Antibody recognition of a loop and its neighbouring helix in a DUF6894 domain

A surface that interleaves charged and nonpolar side chains poses a chemical problem: a binder must cover the nonpolar groups without stripping water from polar ones and leaving them unpaired. The DUF6894 domain-containing protein from an unclassified Novosphingobium presented such a site to an antibody Fv. All structures and effects on binding reported here came from computation rather than experiment.

Target sequence: MPNYYFHVTDGQKYPDLQGMSLVDLHAAKKEAVQFTGDMLIQAPDDFCSGKEWSVKVVDEEKNLVFEVVVNAQSYATDTPVAH

Starting Fv: VH: QVQLVQSGAEVKKPGSSVKVSCKASGGTFSESVIGWVRQAPGQGLEWVGSVIVIHDTKNYARKFQGRVTITADKSSNIAYMELTSLRFEDTAVYYCARIRVQETDDPDTIVLTDMDVWGQGTTVTVSS VL: QSALTQPPSASGSPGQSVTISCTGTYNGNRRLYGFSWYQQHAGKVPKLMIFEDNKRPSGVPDRFSGSKSGNTASLTVSGLQAEDEADYYCSSATMYQPKYVFGGGTKLTVL

Structure prediction before any mutation:
Amino acid sequence: MPNYYFHVTDGQKYPDLQGMSLVDLHAAKKEAVQFTGDMLIQAPDDFCSGKEWSVKVVDEEKNLVFEVVVNAQSYATDTPVAH
Amino acid sequence: QVQLVQSGAEVKKPGSSVKVSCKASGGTFSESVIGWVRQAPGQGLEWVGSVIVIHDTKNYARKFQGRVTITADKSSNIAYMELTSLRFEDTAVYYCARIRVQETDDPDTIVLTDMDVWGQGTTVTVSS
Amino acid sequence: QSALTQPPSASGSPGQSVTISCTGTYNGNRRLYGFSWYQQHAGKVPKLMIFEDNKRPSGVPDRFSGSKSGNTASLTVSGLQAEDEADYYCSSATMYQPKYVFGGGTKLTVL
């Protein structure tokens, strides 16, 4: 089964040095999407800063084969309510 | 030689706070990662949290989220761990440790690995 | 929640080899990375013995060796000596926004 590597960036780089043995590319895509969903649930504050968040899926030959990118944009400023 | 020297023992009442200091010498503090680990009497090691000094990035164990604050003062080479709303269960030896960074081919990458240098520990006793 | 499971005790006679296991459970897609082993004598601070699964820091005797297979790390102490009697902790971390975890510890007794 081929290995796939799941590299994360959130303004800093977090390389996957271990990798994961998966049956095919479709399995690797589902893994990347599931990881993204888990992070959205577990760490929502990481996605409120305006920084681009991504997970890049790389194969054994170091080819980028899939990527999930999350952006969130704020169009309002926090304005204190006058008393 | 990197050395970590911690503040002295503390006796605290439940509901109070404690702030433990960890002074680094013999290295470059601003490029350091400082972790905090505690050990209750007769128990194992438990990770509390860490600070990546250069980025001022903090990671806390979920158990301590909301009660712990880890900070670093680059001008004095001192890291601090403050634990609030103390409970009897917080009685432990608190260690600071340097977390090593694994070198990679990309100099912008910070990969944290192990704790190679440990402070002597600070005993915190929570007693009424 | 990630957890590292170690046997609570291990023992051996002088000159024998002892292997201590450390098995990780990883919740979700956050994998544990870079197993380390710490030795702690009674009343002393922990000392790093193995890092990155199988590497020894300078000054650690080569009779201490580490290995990993899947989420199971192993520490092997060969040529067992009385001074090896101590508690041994495995540790690991997640790769993204590192969160560390320690095993419960193994008390190694030299008979």
């Amino acid at each position: 089964m081929p290995n796939y590597y799941f590299h994360v960036t959130d303004g800093q780089k977090y390389p996957d040095l271990q990798g994961m043995s998966l049956v095919d590319l479709h399995a690797a895509k589902k893994e990347a999407v599931q990881f993204t969903g888990d992070m959205l649930i577990q760490a929502p504050d990481d996605f409120c800063s305006g920084k681009e968040w991504s997970v890049k899926v790389v194969d054994e030959e170091k080819n980028l084969v899939f990527e999930v990118v999350v952006n969130a944009q704020s169009y309002a400023t926090d304005t204190p309510v006058a008393h | 030689q990197v050395q970590l020297v911690q503040s002295g023992a503390e006796v605290k009442k439940p509901g109070s706070s404690v702030k433990v200091s960890c002074k680094a010498s013999g290295g470059t503090f601003s490029e350091s990662v400082i972790g905090w680990v505690r050990q209750a009497p007769g128990q194992g090691l438990e990770w509390v949290g860490s600070v990546i000094v250069i980025h001022d990035t903090k990671n806390y164990a979920r158990k301590f989220q909301g009660r712990v604050t880890i900070t670093a003062d680059k001008s004095s080479n001192i890291a601090y761990m403050e634990l609030t709303s103390l409970r009897f269960e917080d009685t432990a030896v608190y260690y600071c440790a340097r977390i090593r960074v694994q070198e990679t081919d990309d100099p912008d990458t910070i990969v944290l690995t192990d704790m190679d240098v440990w402070g002597q520990g600070t005993t915190v006793t929570v007693s009424s | 929640q990630s957890a590292l499971t170690q046997p609570p005790s291990a023992s051996g006679s002088p000159g024998q080899s002892v292997t201590i296991s450390c098995t990780g459970t990883y919740n979700g897609n956050r994998r544990l990375y870079g197993f380390s082993w710490y030795q702690q004598h009674a009343g002393k601070v922990p000392k790093l013995m193995i890092f990155e699964d199988n590497k020894r820091p300078s000054g650690v005797p080569d009779r201490f060796s580490g290995s990993k297979s899947g989420n199971t790390a192993s520490l092997t102490v060969s040529g067992l000596q009385a001074e090896d009697e101590a508690d041994y902790y495995c540790s690991s971390a997640t790769m993204y926004q590192p969160k560390y975890v320690f095993g419960g510890g193994t008390k190694l007794t030299v008979l």

Binder residues are marked HC (heavy chain) or LC (light chain) and numbered sequentially along each chain; unmarked residues belong to the target. The site comprised a loop from D10 to M20, strand residues V8 and W53, and helical residues including F35, M39 and D46. Each trial mutated the best design so far, termed the reference.

1. HC V101R+Q102K, in CDR-H3, improved predicted affinity. HC K102 lay against L17 as the glutamine had, while HC 101 made no lasting contact with either side chain. Added positive charge may have suited this acidic target, but the contacts did not explain the gain. Both mutations entered the reference.

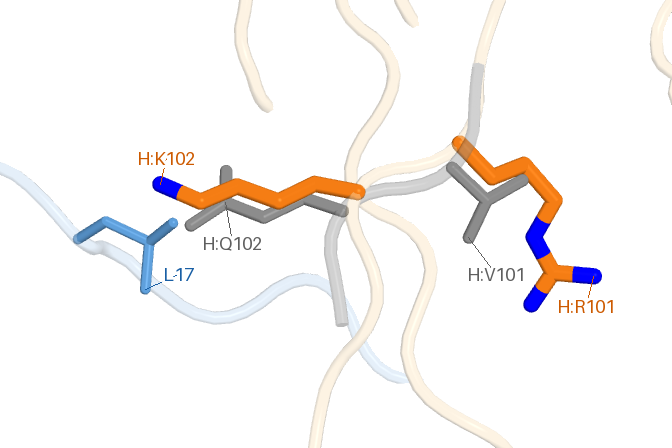
HC V101R+Q102K near L17, with old side chains in gray, new ones in orange and target residues in blue. Each close-up shows one of several predicted models, with close polar atoms joined by dashes; some don't hold up in repeat predictions, and the text doesn't count them.

2. With HC I110V, computed binding stayed put. Valine preserved this CDR-H3 residue's contacts with Q12 and Y14 and its main-chain hydrogen bond to K13, although LC Y33 lost Q18. The extra carbon of isoleucine appeared to matter little, and the reference stood.

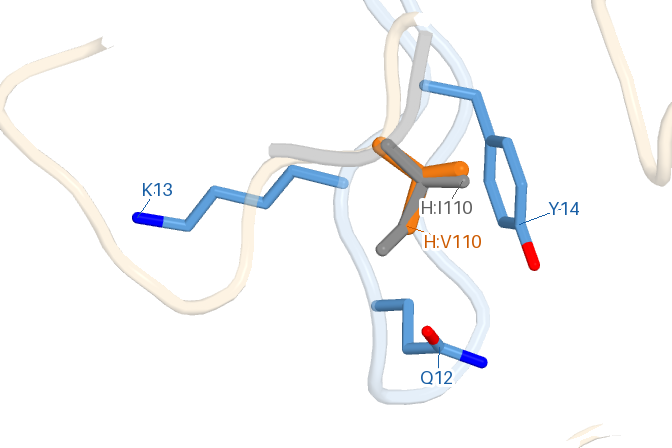
HC I110V with Q12, K13 and Y14.

3. LC P98F, in CDR-L3, was predicted to be an improvement. Proline had only grazed Y14, whereas phenylalanine rested against it, plausibly covering more of the aromatic ring. HC R62 also gained a hydrogen bond to the Q42 backbone, and LC M95 reached Q18. The mutation was carried forward.

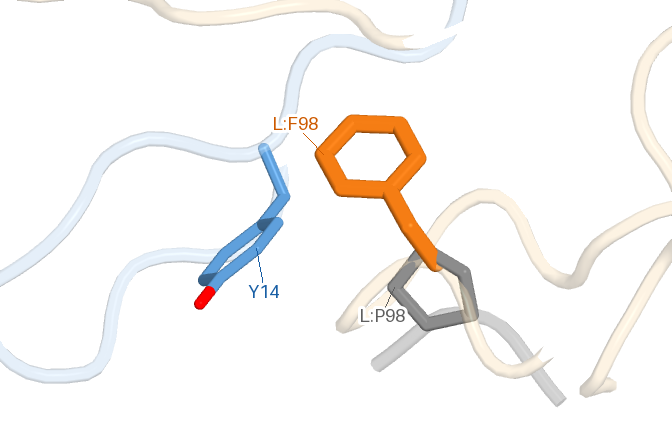
LC P98F with Y14.

4. LC Q97S greatly weakened predicted affinity and was discarded. This CDR-L3 glutamine had touched Y14 and hydrogen-bonded to D46. Serine was probably too short to do the same, although the variant yielded no reliable pose in which to check.

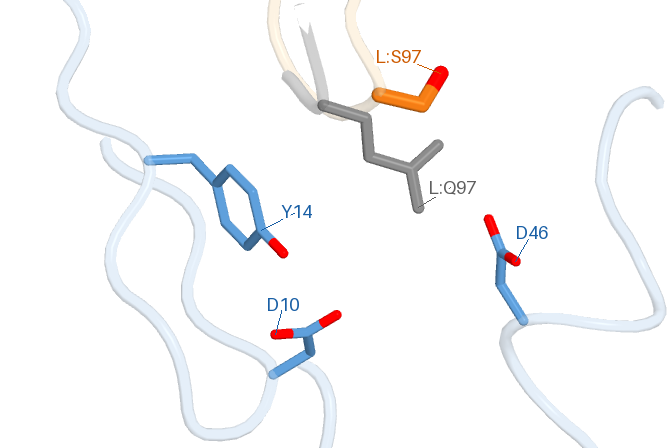
LC Q97S with D10, Y14 and D46.

5. With LC N29K+Y96L, modelled binding fell sharply. In CDR-L1, lysine kept Q34 but lost E31 and F35. In CDR-L3, leucine retained V8, Y14 and M39 and reached F47, but could not replace the tyrosine's hydrogen bonds to D10 and W53. A new salt bridge from LC K99 to D46 evidently did not compensate, and the pair was dropped.

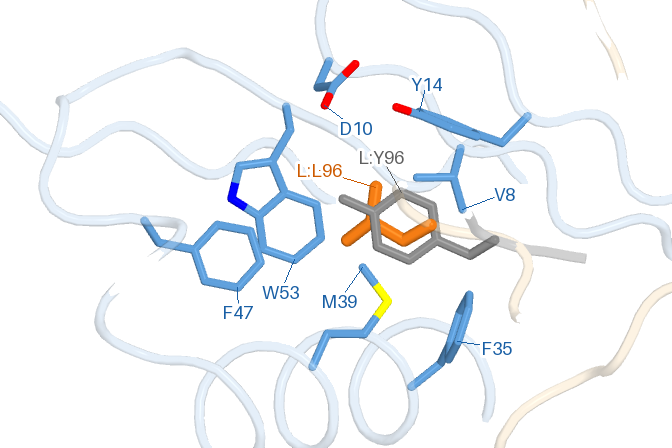
LC Y96L with V8, D10, Y14, F35, M39, F47 and W53.

6. HC T109V was likely neutral for binding. Valine, similar in shape to this CDR-H3 threonine, stayed against P15 and also met K13, suggesting that the hydroxyl was dispensable. The reference kept threonine.

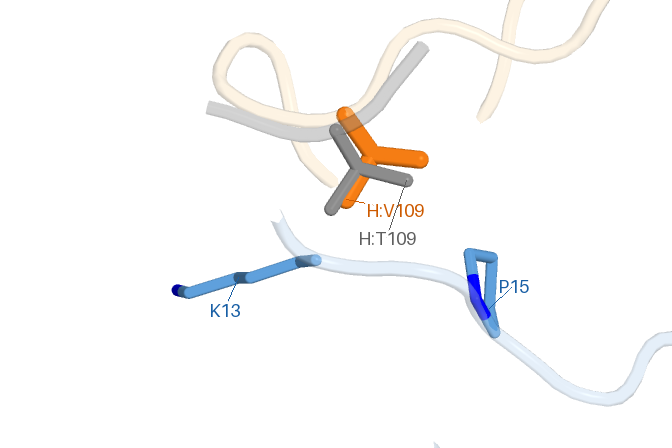
HC T109V with K13 and P15.

7. LC N29V+F98R weakened predicted affinity and was not retained. Valine gave up the asparagine's contacts with E31, Q34 and F35. Arginine still lay against Y14, but without an aromatic ring, and LC Y96 lost touch with D10. Either mutation could have been responsible.

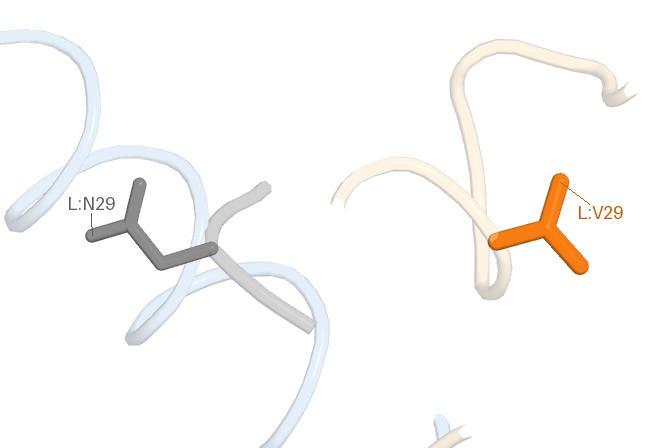
LC N29V, with the old binder laid onto the new pose and no target residue close enough to draw.

8. HC H55N, in CDR-H2, left computed binding essentially level. Asparagine turned a marginal contact with Q12 into a hydrogen bond, and LC N29 gained M39. The new bond may merely have replaced one to water, and histidine remained in the reference.

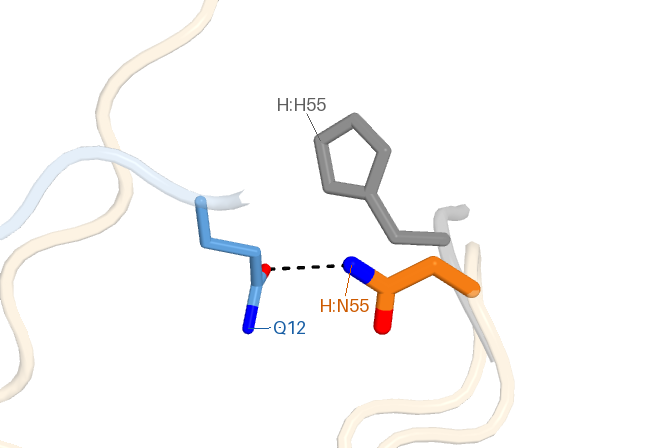
HC H55N with Q12.

9. HC V111I+LC F98Y was a predicted improvement. The larger isoleucine still met P15 and L17, and tyrosine kept the aromatic contact with Y14. Nearby, HC D108 and HC I110 formed main-chain hydrogen bonds with K13, suggesting that CDR-H3 sat more snugly along the target loop. The mutations could not be credited separately, and both entered the reference.

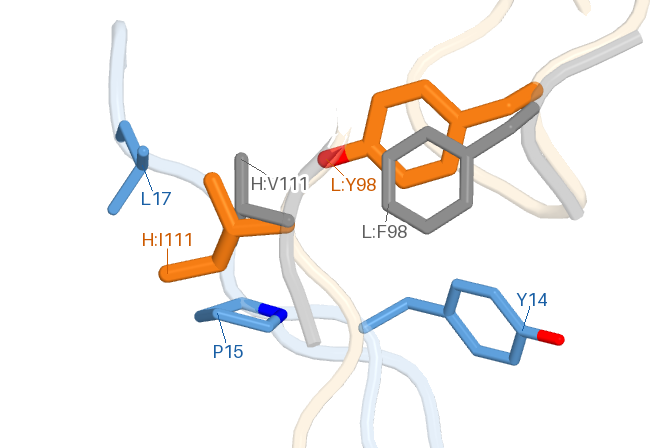
HC V111I+LC F98Y with Y14, P15 and L17.

10. HC E31K+LC L32P severely weakened predicted affinity and was discarded. HC 31, in CDR-H1, had no persistent contact before or after. In CDR-L1, proline brushed D16, L17 and Q18, where leucine had brushed only Q18. The hydrogen bonds from LC Y96 to W53 and LC Q97 to D46 disappeared, perhaps because proline's constrained backbone shifted the light-chain loops.

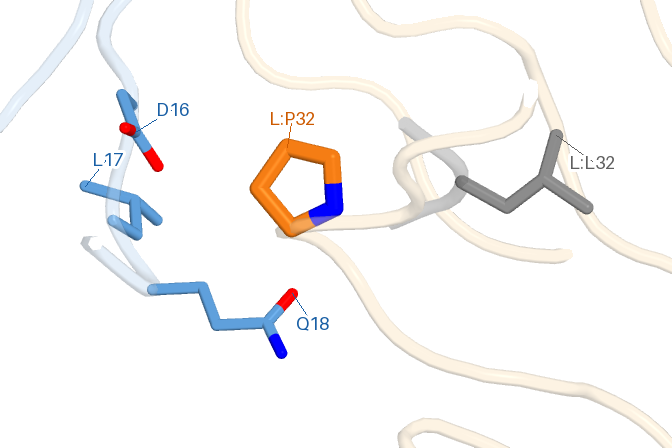
LC L32P with D16, L17 and Q18, the old binder laid onto the new pose.

11. With HC T109F+LC R31Y, computed binding dropped steeply. Phenylalanine kept P15 and added K13. The CDR-L1 arginine had formed a salt bridge with D16, hydrogen-bonded to the G19 backbone and touched M20, whereas tyrosine only skimmed E31. Losing those interactions without replacement was a plausible cause, though bulk at HC 109 may have contributed. Neither mutation was kept.

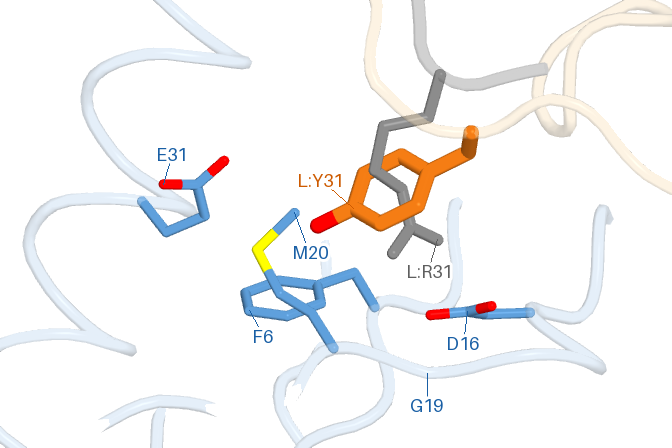
LC R31Y with F6, D16, G19, M20 and E31.

12. HC T109D+LC Y96I was likely a major setback for binding. Aspartate remained against P15, placing a charge beside a nonpolar ring. Isoleucine touched V8, F35, M39 and W53, but lost Y14 and the hydrogen bonds to D10 and W53. Nonpolar contact alone seemed a poor substitute for tyrosine, and the reference stood.

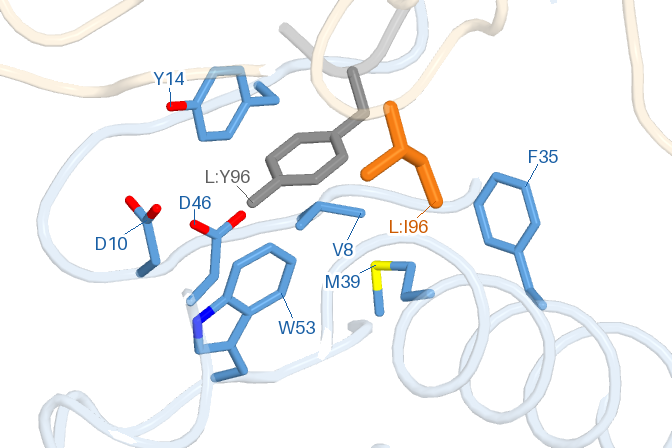
LC Y96I with V8, D10, Y14, F35, M39, D46 and W53.

13. HC D106L+LC Y96F greatly reduced predicted affinity and was dropped. The pair removed both the CDR-H3 carboxylate that paired with K13 and the hydroxyl of LC Y96, its side chain's only polar group. No dependable pose emerged, so the cost of each loss remained unknown.

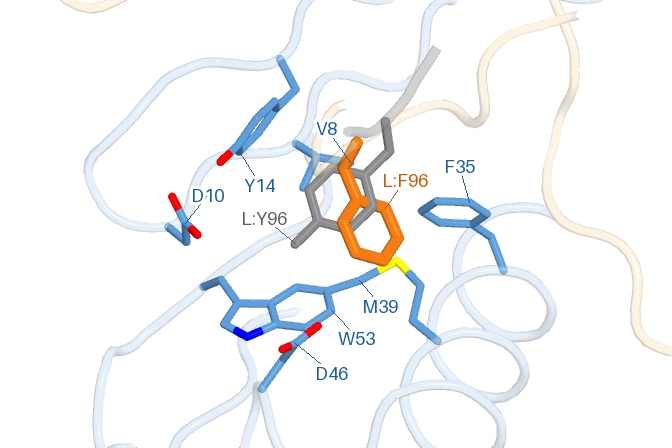
LC Y96F with V8, D10, Y14, F35, M39, D46 and W53.

14. With LC R31L+Y33H, modelled binding held roughly steady. Leucine surrendered the bonds to D16 and G19 but settled against F6, M20, E31 and F35. Histidine lost the tyrosine's contact with L17 and only grazed P15 and Q18, while LC Y96 touched W53 without hydrogen-bonding to it. New nonpolar contact may have offset these losses, so the D16 salt bridge appeared replaceable. The reference was unchanged.

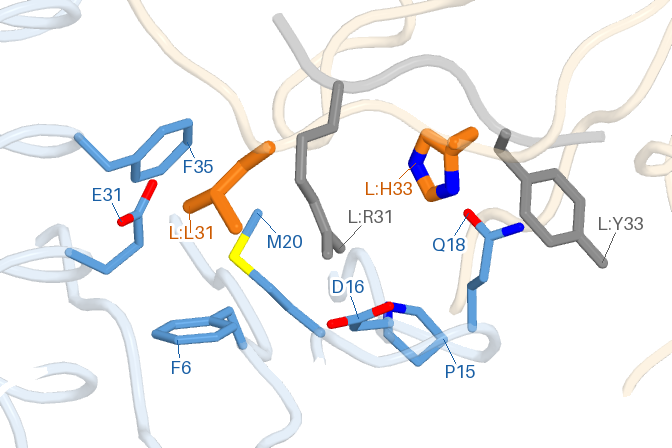
LC R31L+Y33H with F6, P15, D16, Q18, M20, E31 and F35.

15. LC M95Y+Q97I was a predicted setback. Methionine had touched only D16; tyrosine added F6, V8, F35 and a hydrogen bond to the F6 backbone. Isoleucine met M39 but forfeited the bond to D46, and LC Y33 lost L17. Together with trial 4, this suggested that the glutamine's polar reach mattered. The pair was set aside.

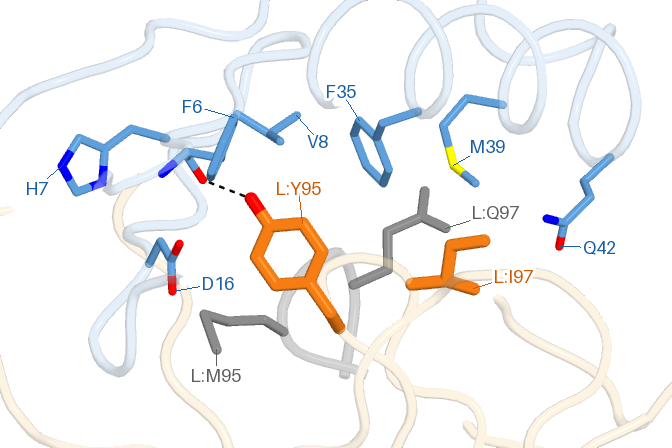
LC M95Y+Q97I with F6, H7, V8, D16, F35, M39 and Q42.

16. HC I111V+LC N29T markedly weakened predicted affinity and was discarded. Threonine kept F35 and added D38, M39 and a hydrogen bond to Q42. The restored valine still met P15 and L17, but the main-chain bonds from HC D108 and HC I110 to K13 vanished. This mirrored trial 9 and hinted that isoleucine helped seat CDR-H3, though neither trial isolated it.

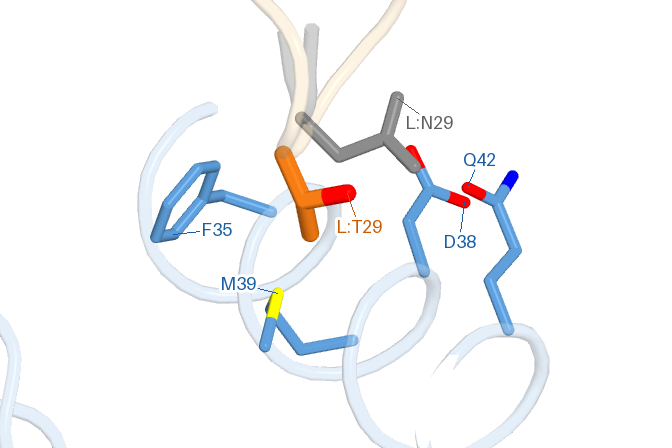
LC N29T with F35, D38, M39 and Q42.

17. With HC T109A+I110P, computed binding went down. Alanine kept P15 and reached K13, but proline, which lacks an amide hydrogen, lost Q12, Y14 and the main-chain bond to K13. HC D108 also lost its bond to K13. A new salt bridge between HC D105 and K62 apparently fell short of compensating, and the reference stood.

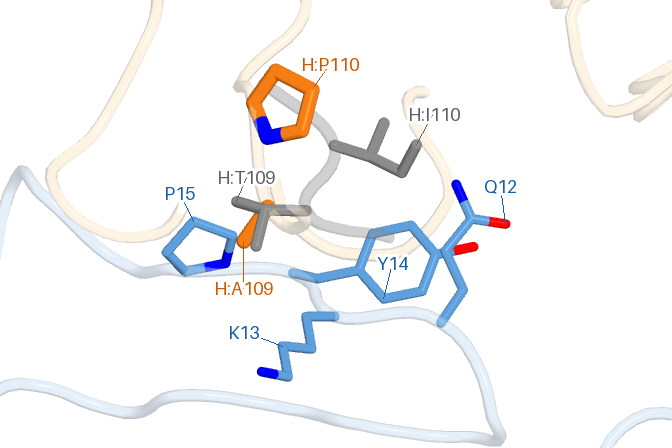
HC T109A+I110P with Q12, K13, Y14 and P15.

The best design was that of trial 9, which differed from the start by HC V101R+Q102K+V111I and LC P98Y. Its predicted binding was far better than that of the starting Fv, and its interface was modelled with moderate confidence.

Final Fv: VH: QVQLVQSGAEVKKPGSSVKVSCKASGGTFSESVIGWVRQAPGQGLEWVGSVIVIHDTKNYARKFQGRVTITADKSSNIAYMELTSLRFEDTAVYYCARIRRKETDDPDTIILTDMDVWGQGTTVTVSS VL: QSALTQPPSASGSPGQSVTISCTGTYNGNRRLYGFSWYQQHAGKVPKLMIFEDNKRPSGVPDRFSGSKSGNTASLTVSGLQAEDEADYYCSSATMYQYKYVFGGGTKLTVL

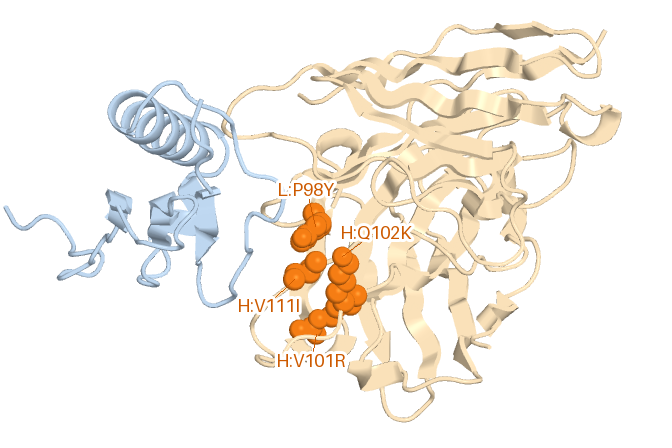
The final complex, with the target in pale blue, the binder in pale orange and side chains that differ from the start as orange spheres.

The predictions favored a binder that combined nonpolar contact with well-placed hydrogen bonds. In CDR-L3, they favored tyrosine at LC 96 to span V8, Y14, F35 and M39 while bonding to D10 and W53, glutamine at LC 97 to reach D46, and an aromatic ring at LC 98 against Y14. In CDR-H3, they favored main-chain pairing with K13, isoleucine or valine at HC 110, and isoleucine at HC 111 over P15 and L17, with HC D106 retained beside K13. HC 109 tolerated threonine or valine, and LC 31 appeared to accept either arginine pairing with D16 or leucine against the nearby nonpolar residues.

The changes to avoid were shortening LC Q97 to serine and, on the less certain evidence of paired mutations, replacing LC Y96 or LC N29, placing tyrosine at LC 31, or introducing proline at HC 110 or LC 32. Extra contacts alone did not reliably improve predicted binding, especially when they came at the expense of the hydrogen bonds to K13 or D46.